The target was a HIT family protein from Bacilli.

Target sequence: MRRRERNEMKKCIFCNEIHAEHILMETFHFQVVLDIEPIQQGHLLIMTKNHLRHIAELSEEQLLELGQLEQRLIGIIEHNFDVLGVTIAQNNGNAMDPAAHFHVHVIPRYYRRWFLE

Starting minibinder: MTAMRRRNRLYRRLRRSGFSRREAVEAIFEEAEELLRRGDYDAAFAVVVLYAAMVQASGYSPRDLLPDMRRVAKEAFRRAQEEDR

A model of the two together, with the target as the first chain:
């Protein structure tokens, strides 16, 4: 591992500051947590367990696993939440926060704010 | 009626009856455990996610979630995966 890569991992919040008690669930390659700065109530993050920085770094197995996880979470949210739908979003490359590693936002989209009513 | 709407109404009813946020949250957690026992794994997981989101929205940190809620979420998802095999 190059010196720069080791320094980036040491500064990565996802590598160093996600504790086991914050993980709602995990798969073989991924962990799911609530977003600490949610856009909508129930906003989830899917993150890789390893420090990856771009979708191009995911193997075929990881891409399939990610897609299946997204399908499941979308289904659960649509079936159990009163939503318009679900937004899936990810930043890659320099668009991603340098203090993070690869992650996908799962964002419930509501007609109204039924959580607070 | 979705499981989410039922849990939301239960939470609001408990709070109006004078239960603390923690007590109301714990009562809803007991229902998630029951859903898990009945094999309604997606609903059990959804209740835990709703719960964490409600706690977070009220200024209560999700990091203070009870270990049992995390366990229920992980077990519900694992069991659902086994059924989809």
């Amino acid at each position: 591992m190059r010196r720069r890569e080791r320094n980036e991992m040491k500064k990565c919040i996802f590598c160093n500051e996600i504790h086991a008690e914050h993980i709602l669930m995990e798969t073989f390659h991924f962990q799911v947590v609530l977003d600490i700065e949610p856009i909508q109530q129930g906003h989830l993050l899917i993150m890789t367990k390893n420090h990856l920085r771009h979708i191009a770094e995911l193997s075929e197995e990881q891409l399939l696993e990610l897609g299946q996880l997204e399908q499941r979470l979308i289904g659960i949210i649509e079936h159990n939440f009163d939503v318009l739908g679900v937004t899936i979003a990810q930043n890659n490359g320099n668009a991603m926060d340098p203090a993070a590693h690869f992650h996908v936002h799962v964002i419930p989209r509501y007609y109204r704010r039924w959580f607070l009513e | 009626m979705t499981a989410m709407r039922r849990r939301n109404r239960l939470y609001r009813r408990l709070r109006r009856s004078g239960f603390s946020r923690r007590e109301a949250v714990e009562a809803i957690f007991e229902e998630a455990e029951e859903l898990l026992r009945r094999g309604d794994y997606d609903a059990a997981f959804a209740v835990v996610v709703l719960y964490a989101a409600m706690v977070q929205a009220s200024g209560y940190s999700p990091r203070d979630l009870l270990p049992d809620m995390r366990r229920v979420a992980k077990e519900a998802f694992r069991r659902a995966q086994e059924e989809d095999r």

All structures here were computer models, and every effect on binding was predicted from them rather than measured.

The first step made the change R63M in a binder loop. There was reason to expect binding neither stronger nor weaker than that of the starting design, which remained the reference. Arg63 had no lasting partner, whereas methionine lay against the target's Glu21, and binder Phe45 picked up target Leu24. These additions apparently counted for little.

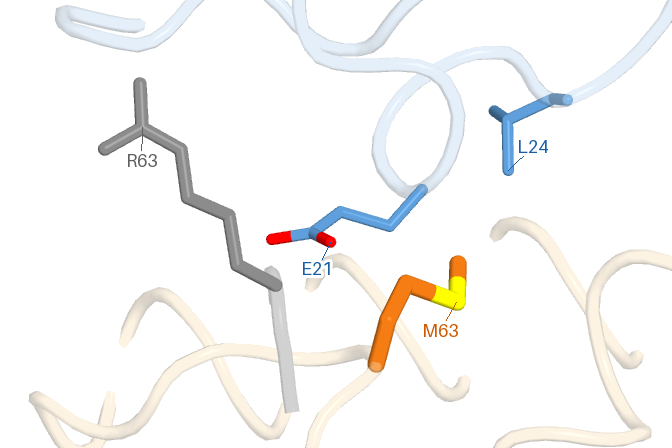
R63M near target Glu21 and Leu24, with the old side chain gray, the new one orange and target residues blue, as in all the close-ups. Dashes in these pictures mark polar contacts in a single prediction; the text goes by what most predictions agree on, which may be fewer bonds.

The next step, M54Q in helix 3, left predicted affinity about level and was not kept. Met54 had made no regular contact with the target. The glutamine variant could not be placed reliably, so the tie said little about its chemistry.

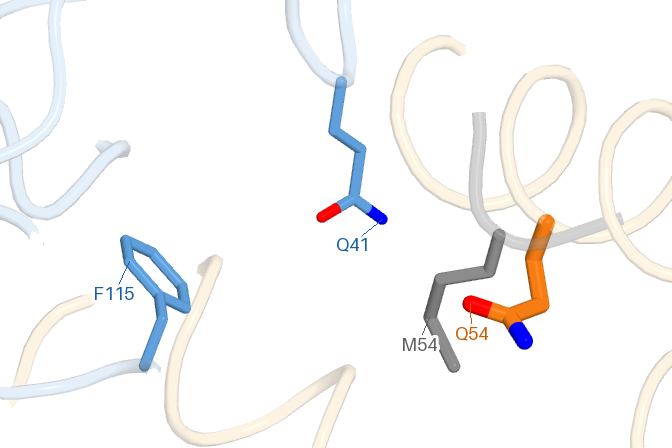
M54Q with target Gln41 and Phe115.

Computationally, the binder carrying A46H and L50K in helix 3 and A80V in helix 4 bound less favorably than the reference and was set aside. Binder Ala46 had rested on target Asn80, while Leu50 and Ala80 only grazed target Phe81 and Arg72, respectively. Added bulk or charge may have disturbed the fit, but the variant's position was uncertain and no single change could be blamed.

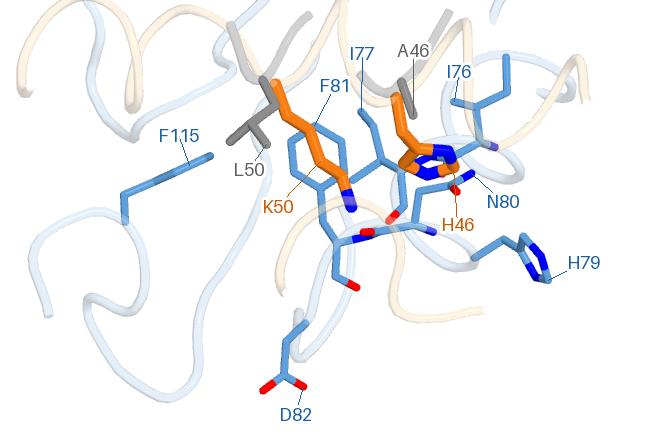
A46H and L50K superimposed beside target Ile76, Asn80 and Phe81.

A46R was then tried alone. There was reason to expect weaker binding, and it was dropped. Again no dependable arrangement emerged. Together with the histidine variant, this suggested that the space against target Asn80 suited a small side chain.

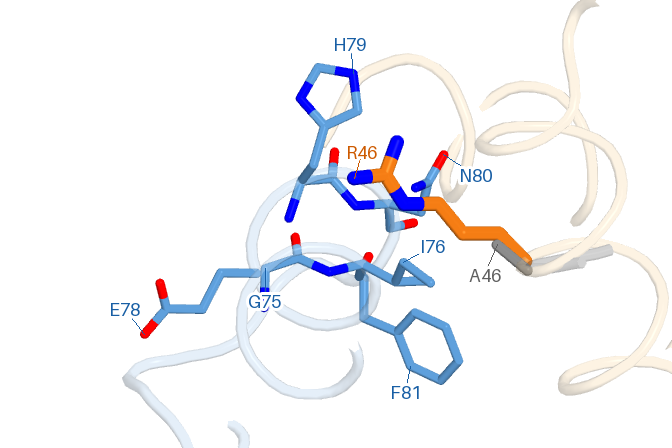
A46R superimposed beside target Ile76, His79, Asn80 and Phe81.

For L36D, in helix 2, predicted affinity fell, and leucine stayed. Leu36 had not engaged the target and the variant's placement was unresolved, so contacts offered no explanation. Aspartate favors helices less than leucine does and may have unsettled the binder itself.

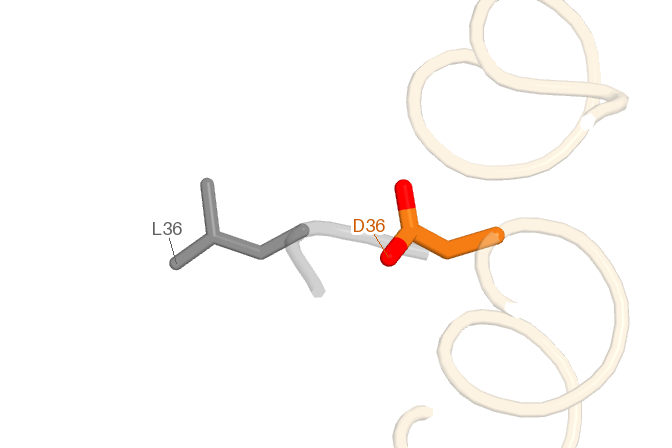
L36D, with no target residue close enough to be drawn.

In the models, the binder carrying R7A in helix 1 and P62L in a loop bound more favorably, and it became the reference. Neither position held a steady contact before or after. Elsewhere, binder Ala3 met target Asn80, and Leu50 replaced Ala53 against target Gln41, while binder Gln56 lost its hold on Asp35 and Pro38. The benefit seemed indirect and could not be assigned to either change.

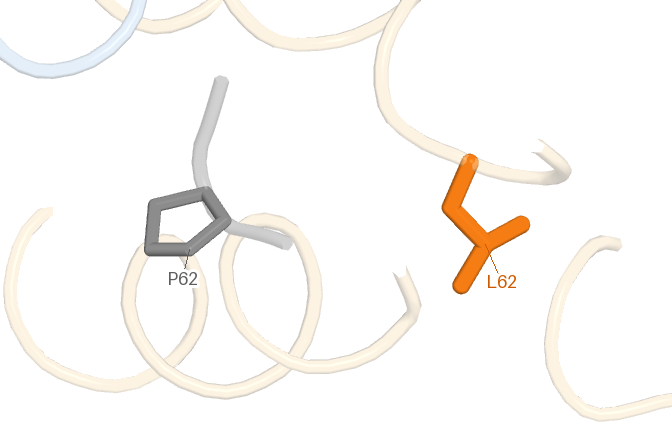
P62L, with no target residue within drawing range.

The following step paired F45Y and Q56H, both in helix 3. There was reason to expect much weaker binding, and neither was retained. Binder Phe45 had nestled among the target's Met25, Leu73 and Ile76, and Gln56 had lain against its His22. Burying a tyrosine hydroxyl in that greasy patch was a plausible cost, although the variant could not be positioned reliably and the histidine may have contributed.

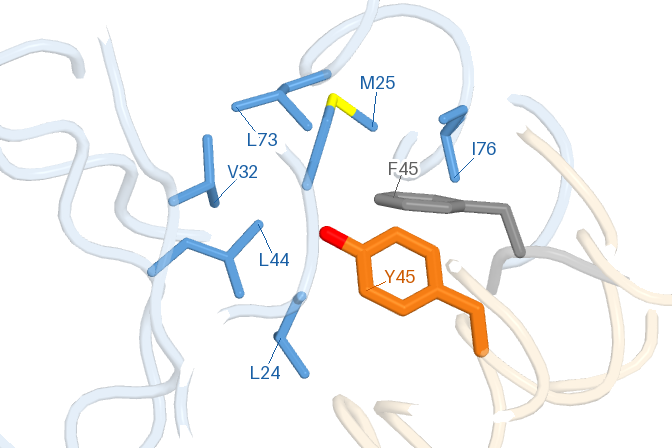
F45Y among target Leu24, Met25, Leu73 and Ile76.

With M4Q, in helix 1, predicted affinity rose, giving a new reference. Met4 had leaned on target Phe81 and Tyr110 and shared a backbone hydrogen bond with Asn80. Glutamine kept the Phe81 and Asn80 interactions and added hydrogen bonds to target Gln41, Tyr110 and the backbone of Asp82. An amide of similar length probably satisfied polar groups that methionine could only cover. Binder Met69 also reached target Leu24.

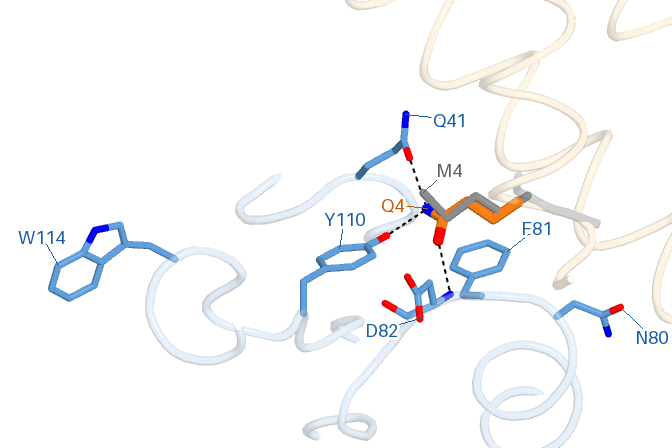
M4Q with target Gln41, Asn80, Phe81, Asp82 and Tyr110.

Computationally, the binder carrying Q81E in helix 4 compared favorably with the reference and replaced it. Both glutamine and glutamate merely brushed target Arg72, but binder Asp84 now formed a salt bridge with that arginine, and Gln56 regained its hydrogen bond to the target's Asp35 backbone. Extra negative charge near Arg72 may have helped without direct pairing.

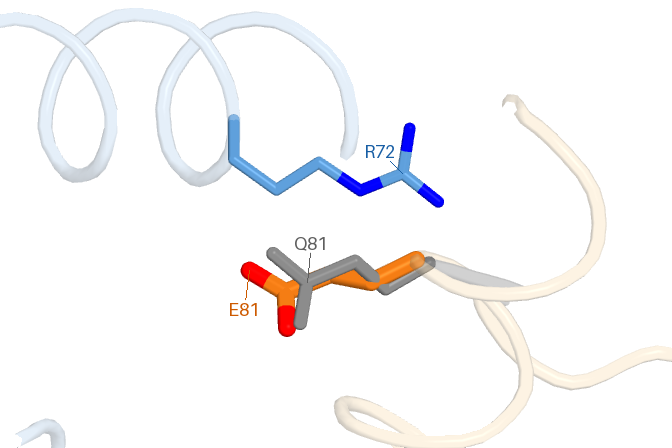
Q81E near target Arg72.

There was reason to expect that M69E, also in helix 4, would weaken binding, and it was discarded. Met69 had covered target His22 and Leu24, whereas glutamate held on to neither. A carboxylate was probably a poor partner for the leucine, and a new contact between binder Arg70 and target Glu21 did not compensate.

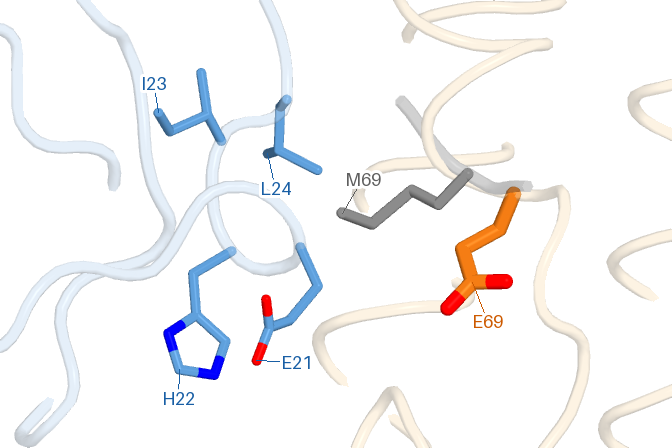
M69E with target Glu21, His22, Ile23 and Leu24.

The next step combined D42E in helix 3 with L66E in a loop. Predicted affinity went up, and both were carried forward. The longer Glu42 stayed against target Ile76 but exchanged aspartate's salt bridge with Arg72 for a hydrogen bond to His79. Glu66 gave up leucine's faint contact with target Glu21 and His22. Binder Leu62 settled on His22, and Arg70 let go of target Ala20. The share owed to each change remained unknown.

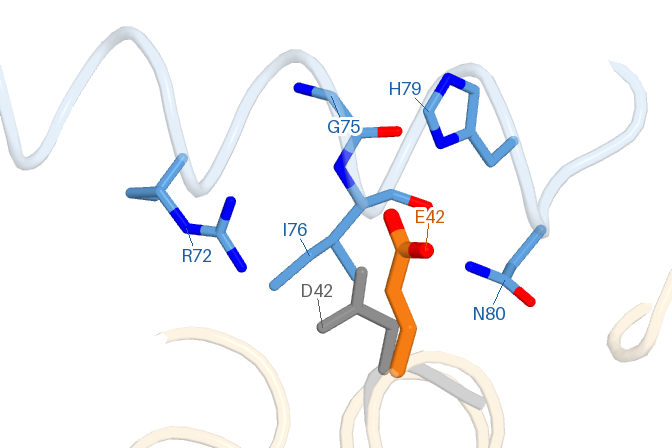
D42E with target Arg72, Ile76 and His79.

In the models, the binder carrying the loop change S61H bound comparably to the reference, which stood. Serine had skimmed target Glu21, and histidine skimmed His22 as well. Contacts appeared elsewhere, including a salt bridge from binder Lys74 to target Glu26, without evident benefit.

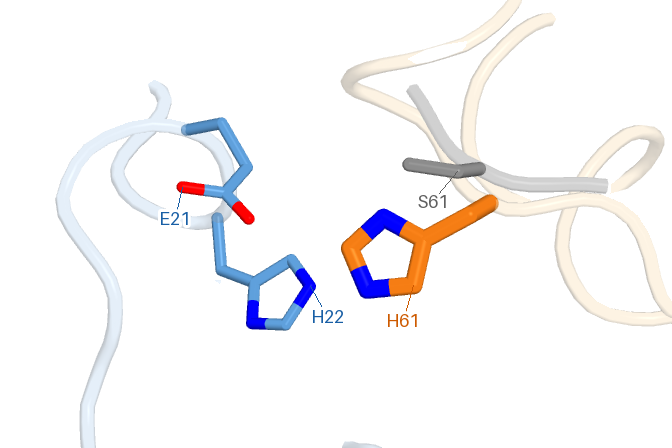
S61H near target Glu21 and His22.

There was reason to expect that D84W, in helix 4, would leave binding about the same, and it was not adopted. Aspartate had formed a salt bridge with target Arg72, whereas tryptophan lay across Arg72 and Ile76. The broader nonpolar contact may have roughly repaid the lost charge pair.

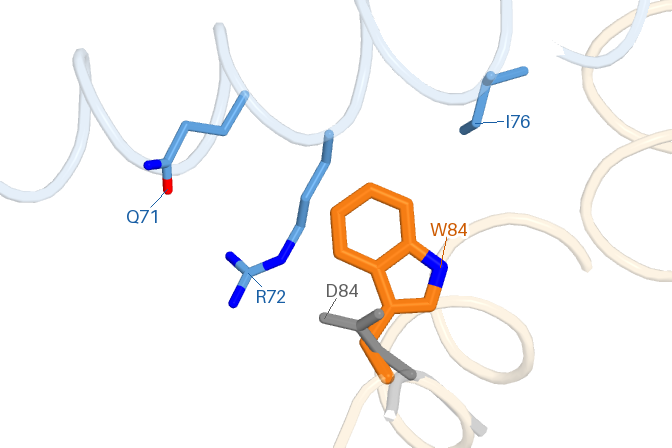
D84W with target Gln71, Arg72 and Ile76.

One step brought together R5N, L50Y and A73F, in helices 1, 3 and 4. Predicted affinity dropped sharply, and the reference was kept. Binder Arg5 had paired with target Asp82, Leu50 had touched Gln41, and Ala73 had touched Leu24. Asparagine could not supply the salt bridge, and the aromatic rings may have crowded the interface, but without a trustworthy model of the complex these remained conjectures.

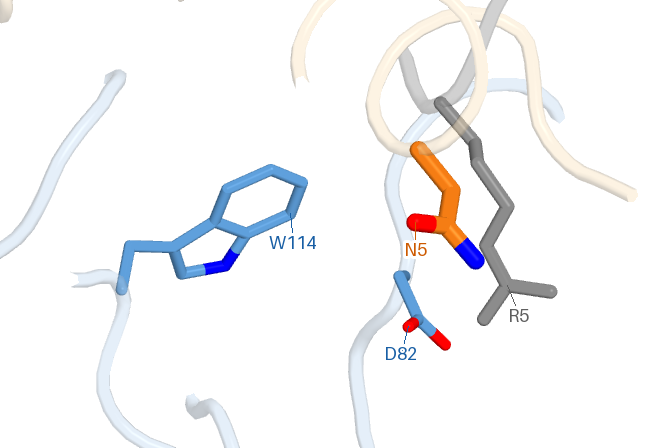
R5N with target Asp82 and Trp114.

Computationally, the binder carrying V48A and A53I in helix 3 and E81A in helix 4 bound less well and was passed over. Ala48 lost valine's slight contact with target Leu24, and Ala81 sat against Arg72 without glutamate's charge. Ile53 pressed on target Leu34, Gln41, Gly42, Phe81 and Phe115, a site that alanine had scarcely reached. Meanwhile, binder Gln4 lost its hydrogen bonds to Gln41 and Tyr110. The bulkier isoleucine may have displaced these polar interactions, though it was not tested alone.

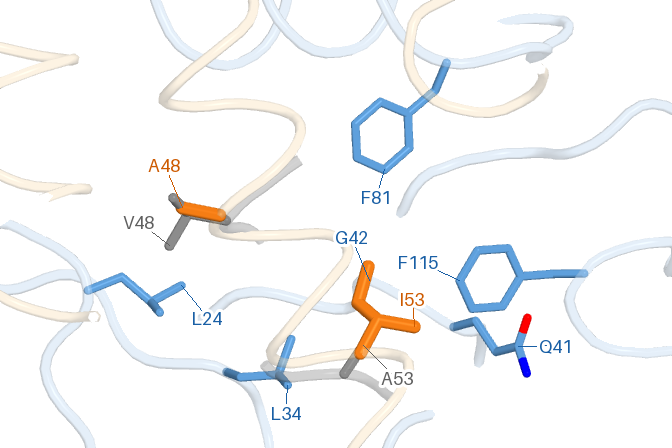
A53I and V48A with target Leu24, Leu34, Gln41, Gly42, Phe81 and Phe115.

E42R and V49A in helix 3 came with R70K in helix 4. There was reason to expect far weaker binding, and all were dropped. Arg42 kept target Ile76 but lost the hydrogen bond to His79 and brought positive charge near Arg72. Ala49 no longer reached target Phe81. Lys70 bonded to the target's Ala20 backbone, whereas arginine had rested on Ile23. Charge repulsion and lost nonpolar contact were both plausible causes, and a new salt bridge from binder Glu81 to Arg72 did not offset the decline.

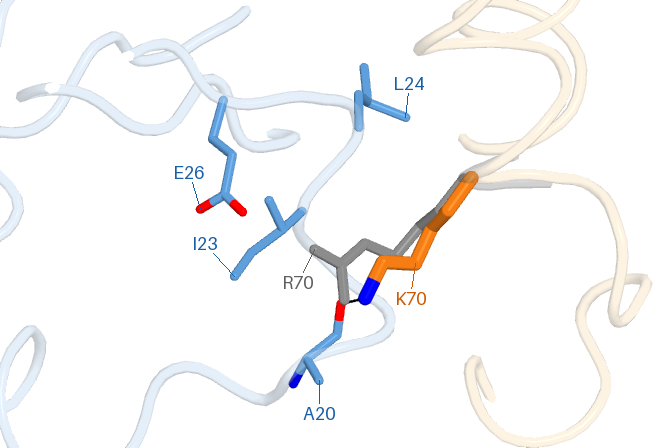
R70K with target Ala20, Ile23, Leu24 and Glu26.

For V25L, A53S and K74Q, in helices 2, 3 and 4, predicted affinity increased, and the variant became the reference. Binder position 25 stayed clear of the target. Ser53 made a hydrogen bond to the backbone of target Gly42, which alanine had only approached. Gln74 lay on target Met25 and bonded to the Glu26 backbone, where lysine had made glancing contact with Leu24 and Met25. Binder Val49 also gained target Leu44. Neutral polar groups seemed to suit these backbone sites, although the changes were not separated.

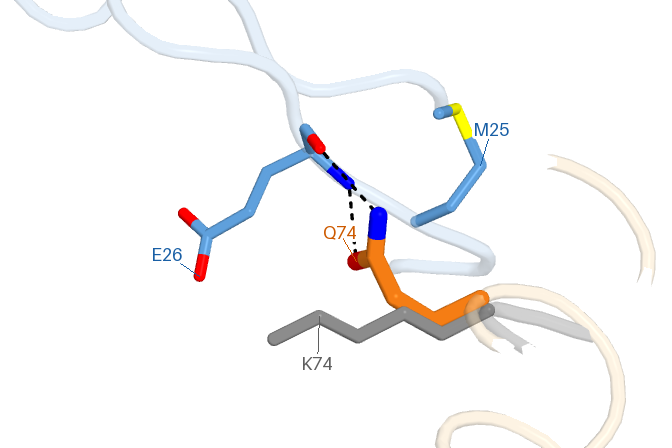
K74Q with target Met25 and Glu26.

In the models, the binder carrying R9E in helix 1 and L50V in helix 3 bound about as well as the reference, which was retained. Position 9 had no steady partner with either charge. Valine met target Phe81 in place of leucine's Gln41, and binder Ala73 touched target Leu24, in an apparently even exchange.

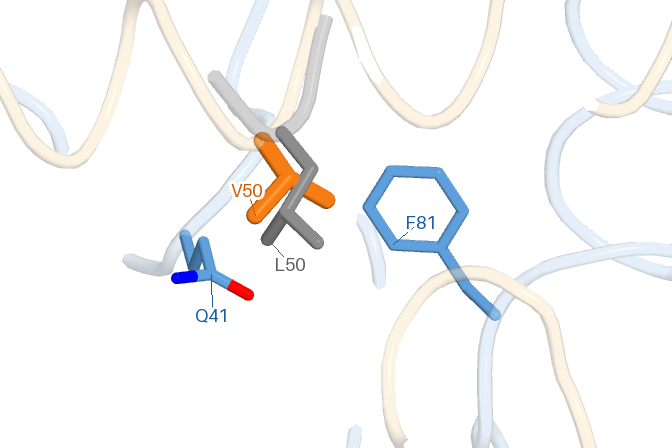
L50V with target Gln41 and Phe81.

The best design overall thus carried M4Q, R7A, V25L, D42E, A53S, P62L, L66E, K74Q and Q81E. It was predicted to bind far better than the starting design, through a confidently modelled interface.

Final minibinder: MTAQRRANRLYRRLRRSGFSRREALEAIFEEAEELLRRGDYEAAFAVVVLYASMVQASGYSLRDLEPDMRRVAQEAFRRAEEEDR

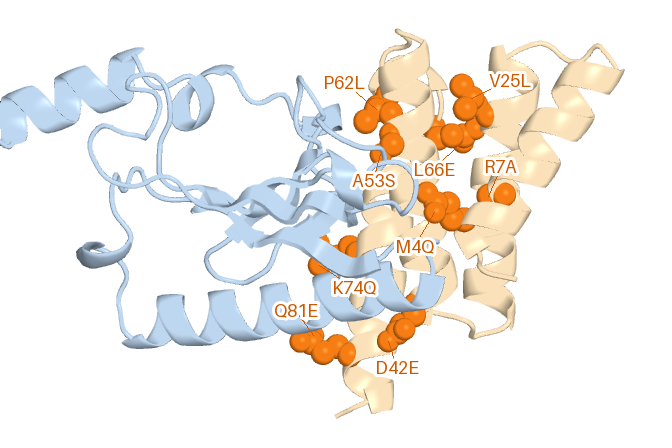
The final complex, with the target pale blue, the binder pale orange and side chains that differ from the start shown as orange spheres.

For this target, the predictions favored a nonpolar center bordered by hydrogen bonds. Binder Phe45 and Phe77 covered the target's patch of Met25, Leu69, Leu73 and Ile76, Val49 met Leu44 and Phe81, and Met69 covered Leu24. Around them, the models preferred glutamine at binder position 4, bonding to target Gln41, Tyr110 and the Asp82 backbone. Favored combinations also placed Glu42 by target His79, and Ser53 and Gln74 against the Gly42 and Glu26 backbones. Binder Arg5 paired with target Asp82, and acidic residues at 81 and 84 suited the surroundings of Arg72, although tryptophan served about equally at 84.

The predictions argued against a long, charged side chain at binder position 46, where alanine fitted, and against acidic replacements for Met69 or Leu36. Less certainly, because these came only in combinations, they discouraged a hydroxyl on Phe45, loss of Arg5, positive charge at 42, a smaller residue at 49, and added bulk at 50, 53 or 73.